Fitting a nanobody to an acidic face of a RelE/ParE toxin

A protein surface rich in aspartate and glutamate is costly to cover, because each buried carboxylate gives up water and needs another partner. The site considered here, on a type II toxin-antitoxin system RelE/ParE family toxin from Bacillaceae, mixes such acids with nonpolar side chains. All structures and outcomes below come from a predictive model rather than from measurement, and real binding may differ.

Target sequence: MHYASEDHSRILLSEEFCVSPQKDKRLGRDEDLLERIASSLDSLDDFGTDKNYYPAGNLEPKGDGWWCLRIRHKNNYWRILFRKVDLKNYGIINIFLKKENKISKRDWDTAKRIAKREGWL

Starting nanobody: EVQLVESGGGTVQPGGSLRLSCEVSGTKSSLYIMGWDRQAPGKQRELVATITSRGRTKYADSVKGRFAISRDKDKNTVYLEMNNLKPEDTAVYYCDVRPRYPLLGDGDTSWGQGTQVTVSS

The predicted pose of the binder on its target:
């Protein structure tokens, strides 16, 4: 199940992304982090995948149509995985905390399951 | 915590105009969608208008073209301009705020105490 973002014209949100603040207190209790997340989606809505509008490392292609937004906050890096789902729209698949350079196999498997369910592959 | 103070209600004749205001405190305006609901005696509460942090607006069909919602980000205030008022617009009008993230459910919605609008023929 996914939803159109009320505050954006080209952002679709997975249910997993939408409920993440309720399921992860590190997100739900941190208004500054939530503001940074919202700002990153605002940028994606406004500028798409044009790297010129992003700080270095904050927008990365991951191959096979996958993209990653990085949000740096309090010495942590949060990752948002997304895909271009048609000519206009981006599908936001999930968000997770990443402490290593590579996205884990488990996080990739979760993201691919969500994307397949929503028809965003 | 989040506090909402409505003002601007009153009694007007059909065809008249009123401007409702709602001051919001205790939260970051960039994180919230703001709106107005109304409840007439013996009726269910209904959505009137919403405005997102990015300025996107939506209206109930019954008020479209007659009402205009706007917000002042510097004052954290939302307004409802009501024109060409009709007896069926008589209701208590409530200001509300809800998080733009997450976008599911109304569990985090905060409500004002309401302001009475009466359109008497």
């Amino acid at each position: 199940m996914h939803y159109a973002s009320e505050d954006h014209s080209r952002i679709l949100l997975s249910e997993e992304f939408c409920v993440s603040p309720q399921k992860d207190k590190r997100l739900g209790r941190d208004e500054d982090l939530l503001e940074r997340i919202a700002s990153s989606l605002d940028s994606l809505d406004d500028f798409g995948t044009d790297k010129n509008y992003y700080p270095a490392g904050n927008l990365e292609p991951k191959g096979d149509g996958w993209w990653c937004l990085r949000i740096r906050h309090k010495n942590n890096y949060w990752r948002i995985l997304f895909r271009k789902v048609d000519l206009k729209n981006y599908g936001i698949i999930n968000i997770f905390l990443k402490k290593e350079n590579k996205i884990s196999k488990r996080d990739w498997d979760t993201a691919k399951r969500i994307a397949k369910r929503e028809g965003w592959l | 915590e989040v506090q909402l103070v409505e003002s601007g209600g009153g009694t007007v004749q059909p065809g008249g105009s009123l401007r409702l205001s709602c001051e919001v405190s205790g939260t970051k305006s960039s994180l919230y969608i703001m709106g107005w609901d109304r409840q007439a005696p013996g009726k269910q509460r209904e959505l009137v208008a919403t405005i997102t942090s990015r300025g996107r607006t939506k209206y109930a069909d019954s008020v479209k073209g007659r009402f205009a919602i706007s917000r002042d980000k510097d004052k954290n205030t939302v307004y409802l301009e009501m024109n060409n008022l009709k007896p069926e617009d008589t209701a208590v009008y409530y200001c509300d705020v809800r998080p733009r993230y997450p976008l599911l459910g109304d569990g985090d919605t905060s409500w004002g105490q309401g302001t009475q609008v009466t359109v008497s023929s």

Residues are numbered sequentially along each chain, not by an antibody scheme. Each mutant is made from, and compared with, the best design so far, called the working design.

The first mutant changes Ser53 to Ala in CDR2 and Leu103 to Lys in CDR3, and predicted binding is improved. Ala53 lacks serine's hydroxyl but still hydrogen bonds to target Asp7, through its backbone. Leu103 had no steady contact, whereas Lys103 grazes target Tyr3, Cys18 and Gln22. Either substitution may be responsible, and both are carried forward.

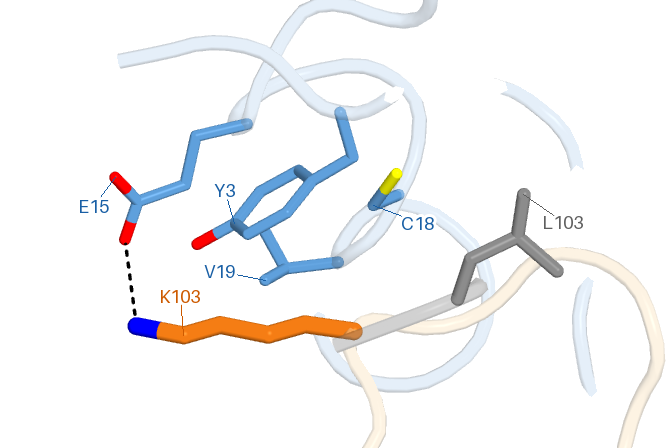
Leu103 (gray) to Lys (orange), with the old binder laid onto the new pose and target Tyr3, Glu15, Cys18 and Val19 in blue. These views use one predicted model apiece and draw its polar contacts as dashes; some don't hold up in repeat predictions, and the text doesn't count them.

Changing Arg54 to Phe and Arg100 to Lys brings a large predicted loss. In the working design, Arg54 forms salt bridges with target Asp42, Asp45 and Asp46, and Arg100 with target Asp7 and Asp42. The mutant cannot be placed reliably on the toxin, plausibly because a phenyl ring offers those acids no charge, though the lysine may also contribute.

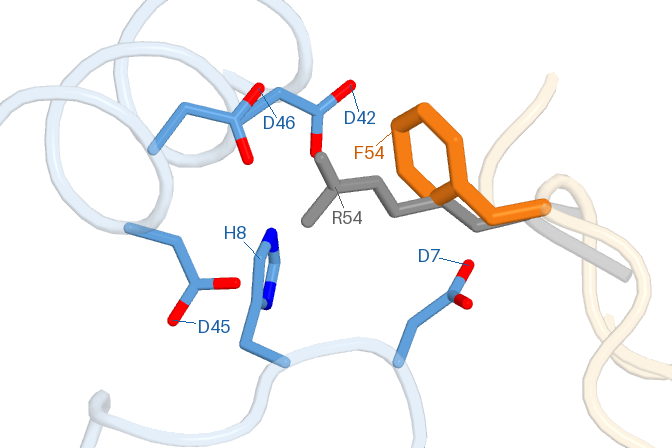
Arg54 to Phe, laid onto the earlier pose beside target Asp42, Asp45 and Asp46.

With Thr52 to Ser and Arg100 to Ser, predicted binding is reduced. Both serines hydrogen bond to target Asp7, but the packing against it and the salt bridges of Arg100 disappear. Small hydroxyl side chains seem an incomplete replacement.

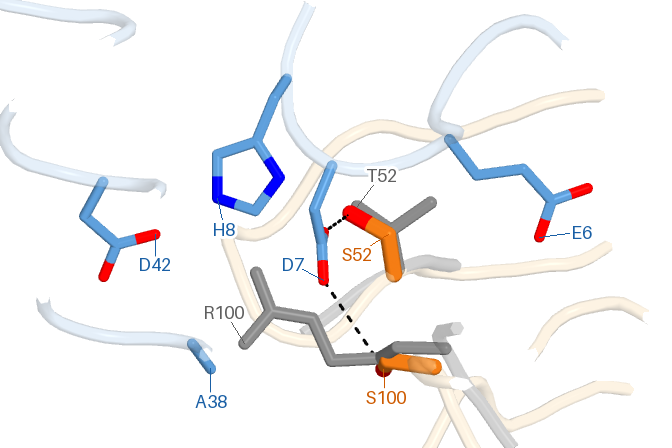
Arg100 to Ser and Thr52 to Ser, with target Glu6, Asp7 and Asp42.

Leu31 to Asn with Ile33 to Gly, both in CDR1, is computed to be strongly unfavorable. Leu31 lay against target Glu31, Leu34 and Glu35, of which asparagine keeps only Glu35, and glycine gives up the contact of Ile33 with target Glu6. Even glutamates have nonpolar stems, and uncovering them may explain the loss.

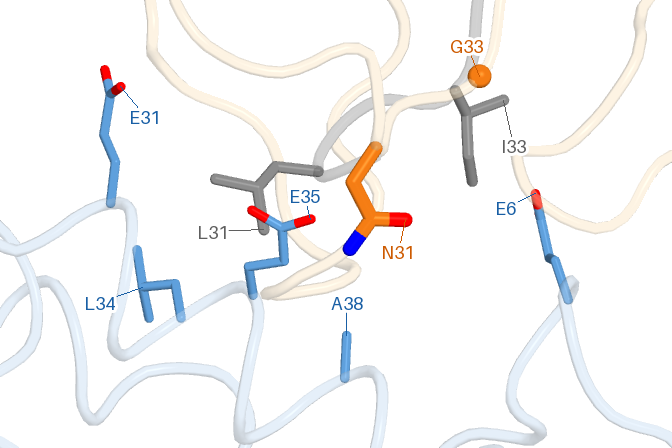
Leu31 to Asn and Ile33 to Gly, with target Glu6, Glu31, Leu34 and Glu35.

A mutant combining Thr52 to Ser with Arg100 to Trp is less likely to bind, by the model. Tryptophan finds nonpolar partners in target Phe17, Ile37, Ala38 and Leu41. However, the arginine's salt bridges go, Ser52 only skims target Asp7, and binder Ala53 and Arg54 lose their backbone hydrogen bonds to that aspartate. The new packing apparently does not repay these costs.

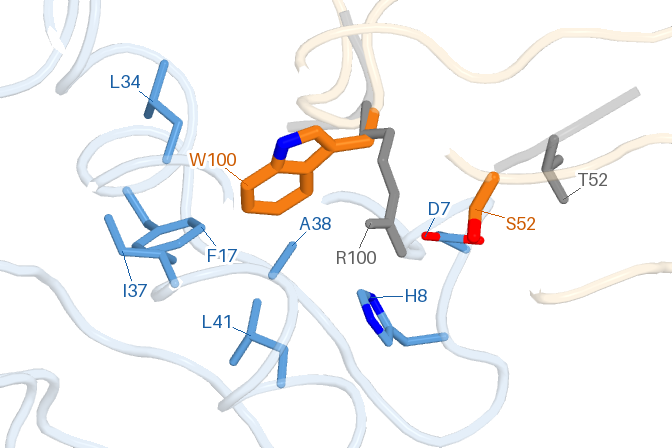
Arg100 to Trp and Thr52 to Ser, with target Asp7, Phe17, Ile37, Ala38 and Leu41.

Arg54 to Asn together with Pro102 to Leu gives a predicted loss. The short, neutral asparagine scarcely reaches target Asp42 and cannot replace the salt bridges. Leu102 keeps the proline's contact with target Pro21 and adds target Phe17 and Leu34, seemingly too little to compensate.

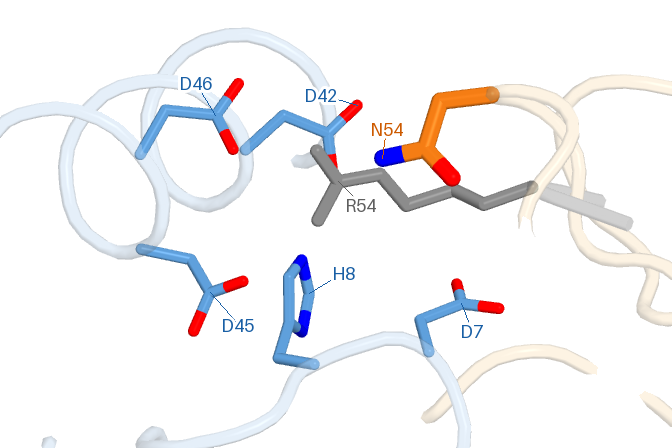
Arg54 to Asn, with target Asp7, His8, Asp42, Asp45 and Asp46.

When Arg54 to Ile is paired with Arg100 to Asp, predicted binding is greatly reduced. No dependable complex emerges. Both positions formerly paired with target Asp42 and its acidic neighbors, which a new carboxylate would probably repel.

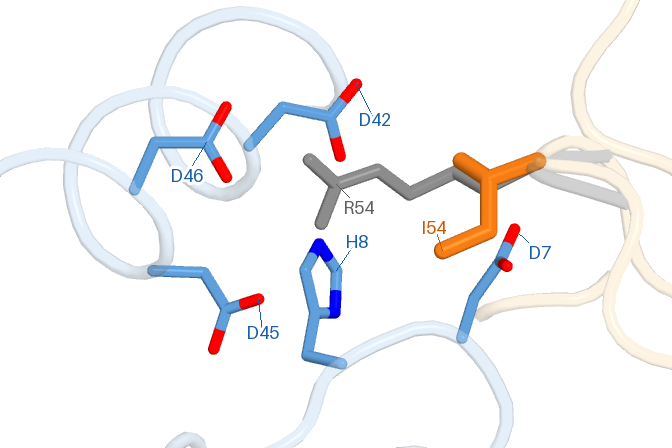
Arg54 to Ile, laid onto the earlier pose near target Asp7, Asp42, Asp45 and Asp46.

Arg54 to Asn alone makes the nanobody far less likely to bind, by the model. Its position on the toxin becomes uncertain. This mutant isolates Arg54 and suggests that its salt bridges anchor the interface. It also implies that Leu102 softened the same substitution earlier.

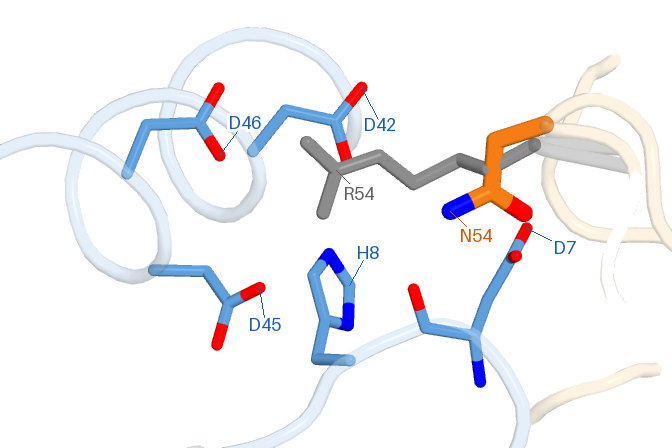
Arg54 to Asn, superimposed on the earlier pose with target Asp42, Asp45 and Asp46.

Changing Tyr101 to Phe and Asp106 to Ser produces a predicted gain. Tyr101 rested on target Phe17 and Ala38, while the ring without its hydroxyl settles against target His8, Leu13, Ala38 and Leu41, a largely nonpolar setting. Binder position 106 makes no lasting contact before or after, although shedding a negative charge may help against an acidic target. The effects cannot be separated, and both substitutions join the working design.

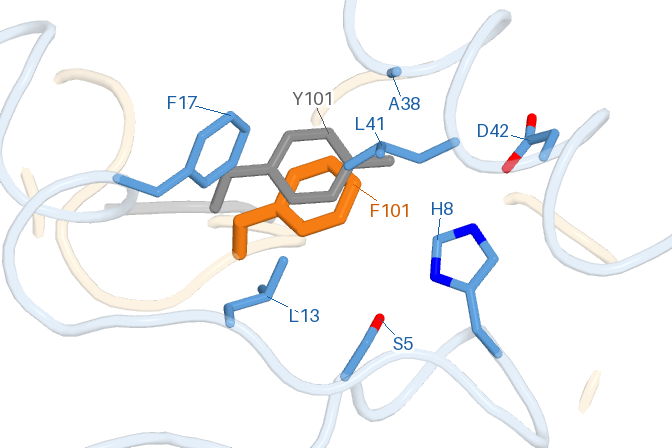
Tyr101 to Phe, with target His8, Leu13, Phe17, Ala38 and Leu41.

Arg54 to Lys with Arg98 to Ser is computed to be unfavorable. Lysine preserves the salt bridges to target Asp45 and Asp46 but not Asp42, perhaps because its amine spans less than arginine's broad guanidinium group. Ser98 abandons the salt bridge to target Glu6, although binder Lys58 picks one up.

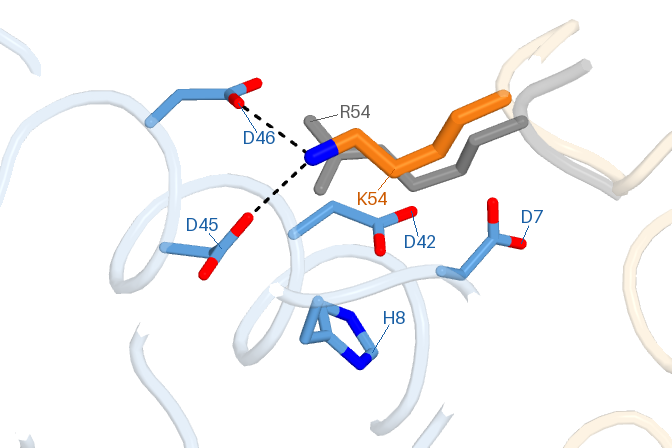
Arg54 to Lys, with target Asp7, Asp42, Asp45 and Asp46.

The single substitution Leu104 to Phe makes the nanobody more likely to bind, by the model. Leucine touched target Pro21 and Leu34, and the larger ring keeps these while reaching target Phe17 and Cys18. Fuller coverage of this nonpolar patch is the likely reason, and Phe104 is retained.

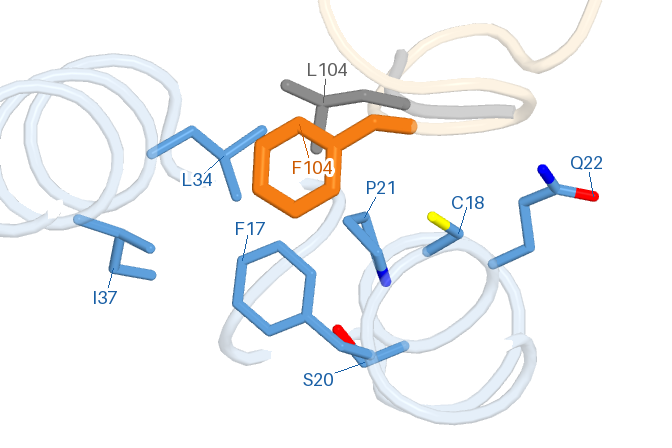
Leu104 to Phe, with target Phe17, Cys18, Pro21 and Leu34.

Predicted binding is reduced by Phe104 to Val. Valine leaves the patch for target Glu15 and Val19, and binder Arg56 loses its hydrogen bonds to target His8 and Ser9. Like the comparison with leucine, this suggests that the patch suits a large side chain.

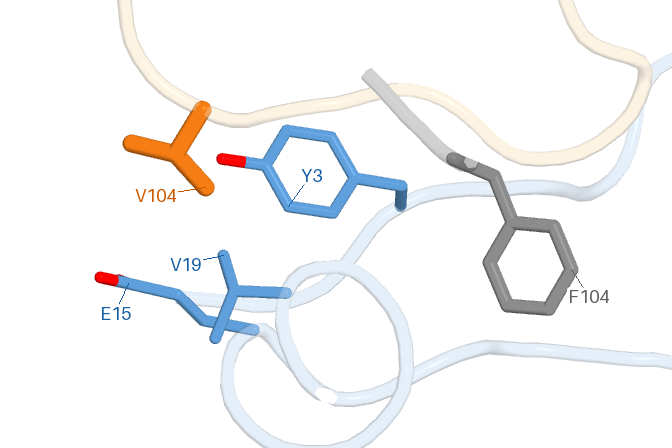
Phe104 to Val, with the old binder laid onto the new pose beside target Tyr3, Glu15 and Val19.

Pro102 to Ala results in a predicted loss. Proline now sits against target Tyr3 in the working design, whereas alanine merely brushes target Ser20. Proline's rigid ring may also help hold CDR3 in shape.

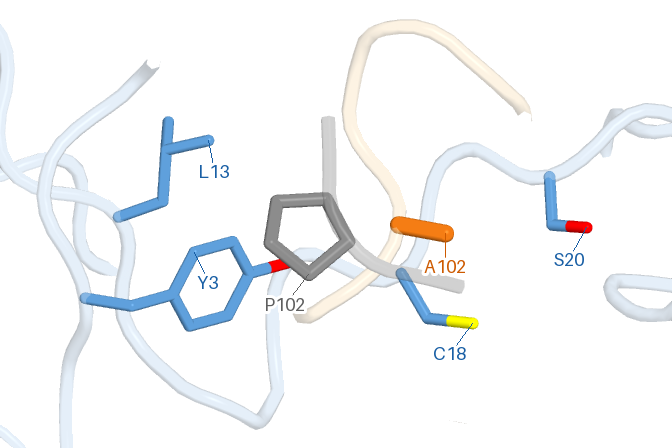
Pro102 to Ala, with target Tyr3, Leu13, Cys18 and Ser20.

For Leu31 to Ala with Arg54 to Pro, the predicted loss is large. Ala31 no longer holds onto target Glu31, Leu34 and Glu35. Pro54 forfeits the salt bridges and the backbone hydrogen bond to target Asp7, leaving only a faint contact with target Glu35. Both CDR1 and CDR2 probably suffer.

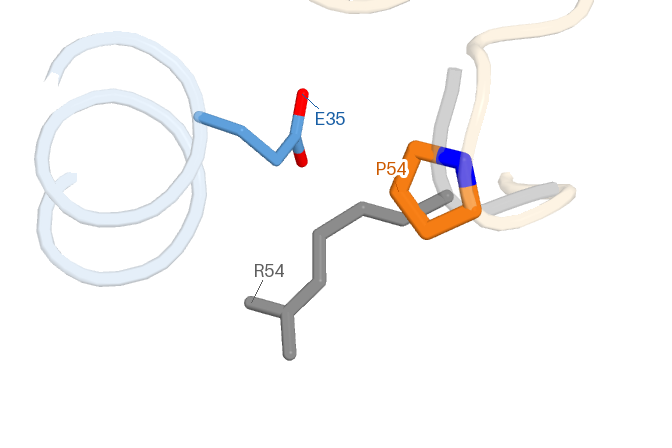
Arg54 to Pro, with the old binder laid onto the new pose near target Glu35.

Leu31 to Phe combined with Lys103 to Tyr is computed to be highly unfavorable. In the working design, Lys103 now hydrogen bonds to target Tyr3 and forms a salt bridge with target Glu15. Tyrosine loses both interactions, though it lies against target Tyr3 and Val19. Phe31 keeps leucine's partners, but nearby binder Lys28 loses its packing against target Glu31, Asp32 and Glu35, possibly through crowding. Either substitution could account for the result.

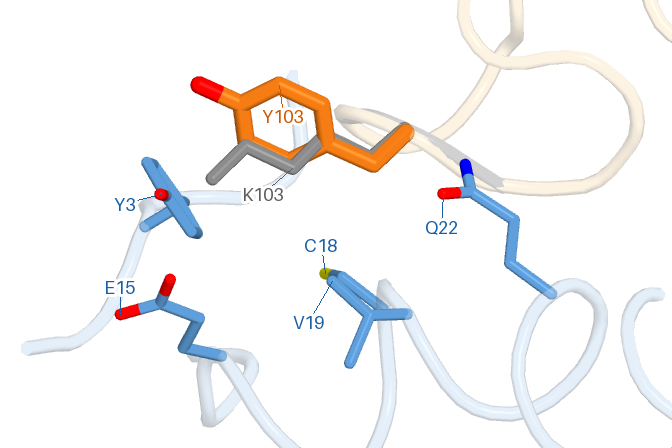
Lys103 to Tyr, with target Tyr3, Glu15, Val19 and Gln22.

The best design overall carries Ser53 to Ala, Tyr101 to Phe, Leu103 to Lys, Leu104 to Phe and Asp106 to Ser. Its predicted binding is greatly improved over the start, and its interface is modelled with confidence.

Final nanobody: EVQLVESGGGTVQPGGSLRLSCEVSGTKSSLYIMGWDRQAPGKQRELVATITARGRTKYADSVKGRFAISRDKDKNTVYLEMNNLKPEDTAVYYCDVRPRFPKFGSGDTSWGQGTQVTVSS

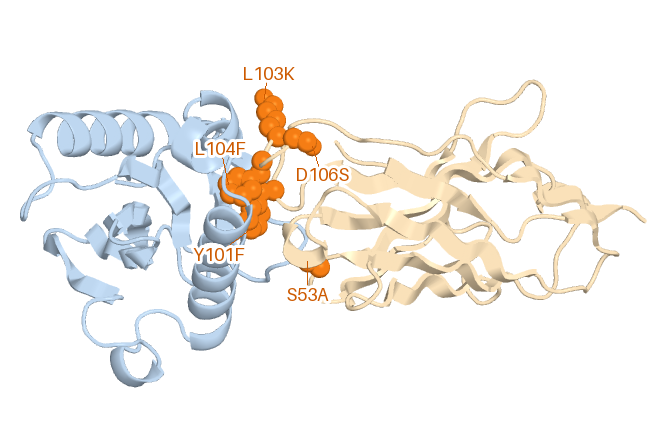
The whole final complex, with the target pale blue, the binder pale orange and side chains that differ from the start as orange spheres.

The predictions favor a binder that meets this toxin's acids with long, positive side chains. Binder Arg54, facing target Asp42, Asp45 and Asp46, has the clearest support. Binder Arg98, Arg100 and Lys103 also form salt bridges, though each is changed only alongside another residue. Target Asp7 gathers hydrogen bonds from binder Thr52 and the adjoining backbone, while binder Leu31 and Ile33 supply aliphatic cover for target glutamates.

On the nonpolar part of the site, the predictions favor phenylalanine at binder position 104, over target Phe17, Cys18, Pro21 and Leu34, and probably at position 101, against target Leu13, Ala38 and Leu41. They argue against shrinking binder Pro102 or Phe104, trimming the CDR1 aliphatic residues, or replacing the salt-bridging arginines with neutral or acidic side chains, even in exchange for new nonpolar contacts.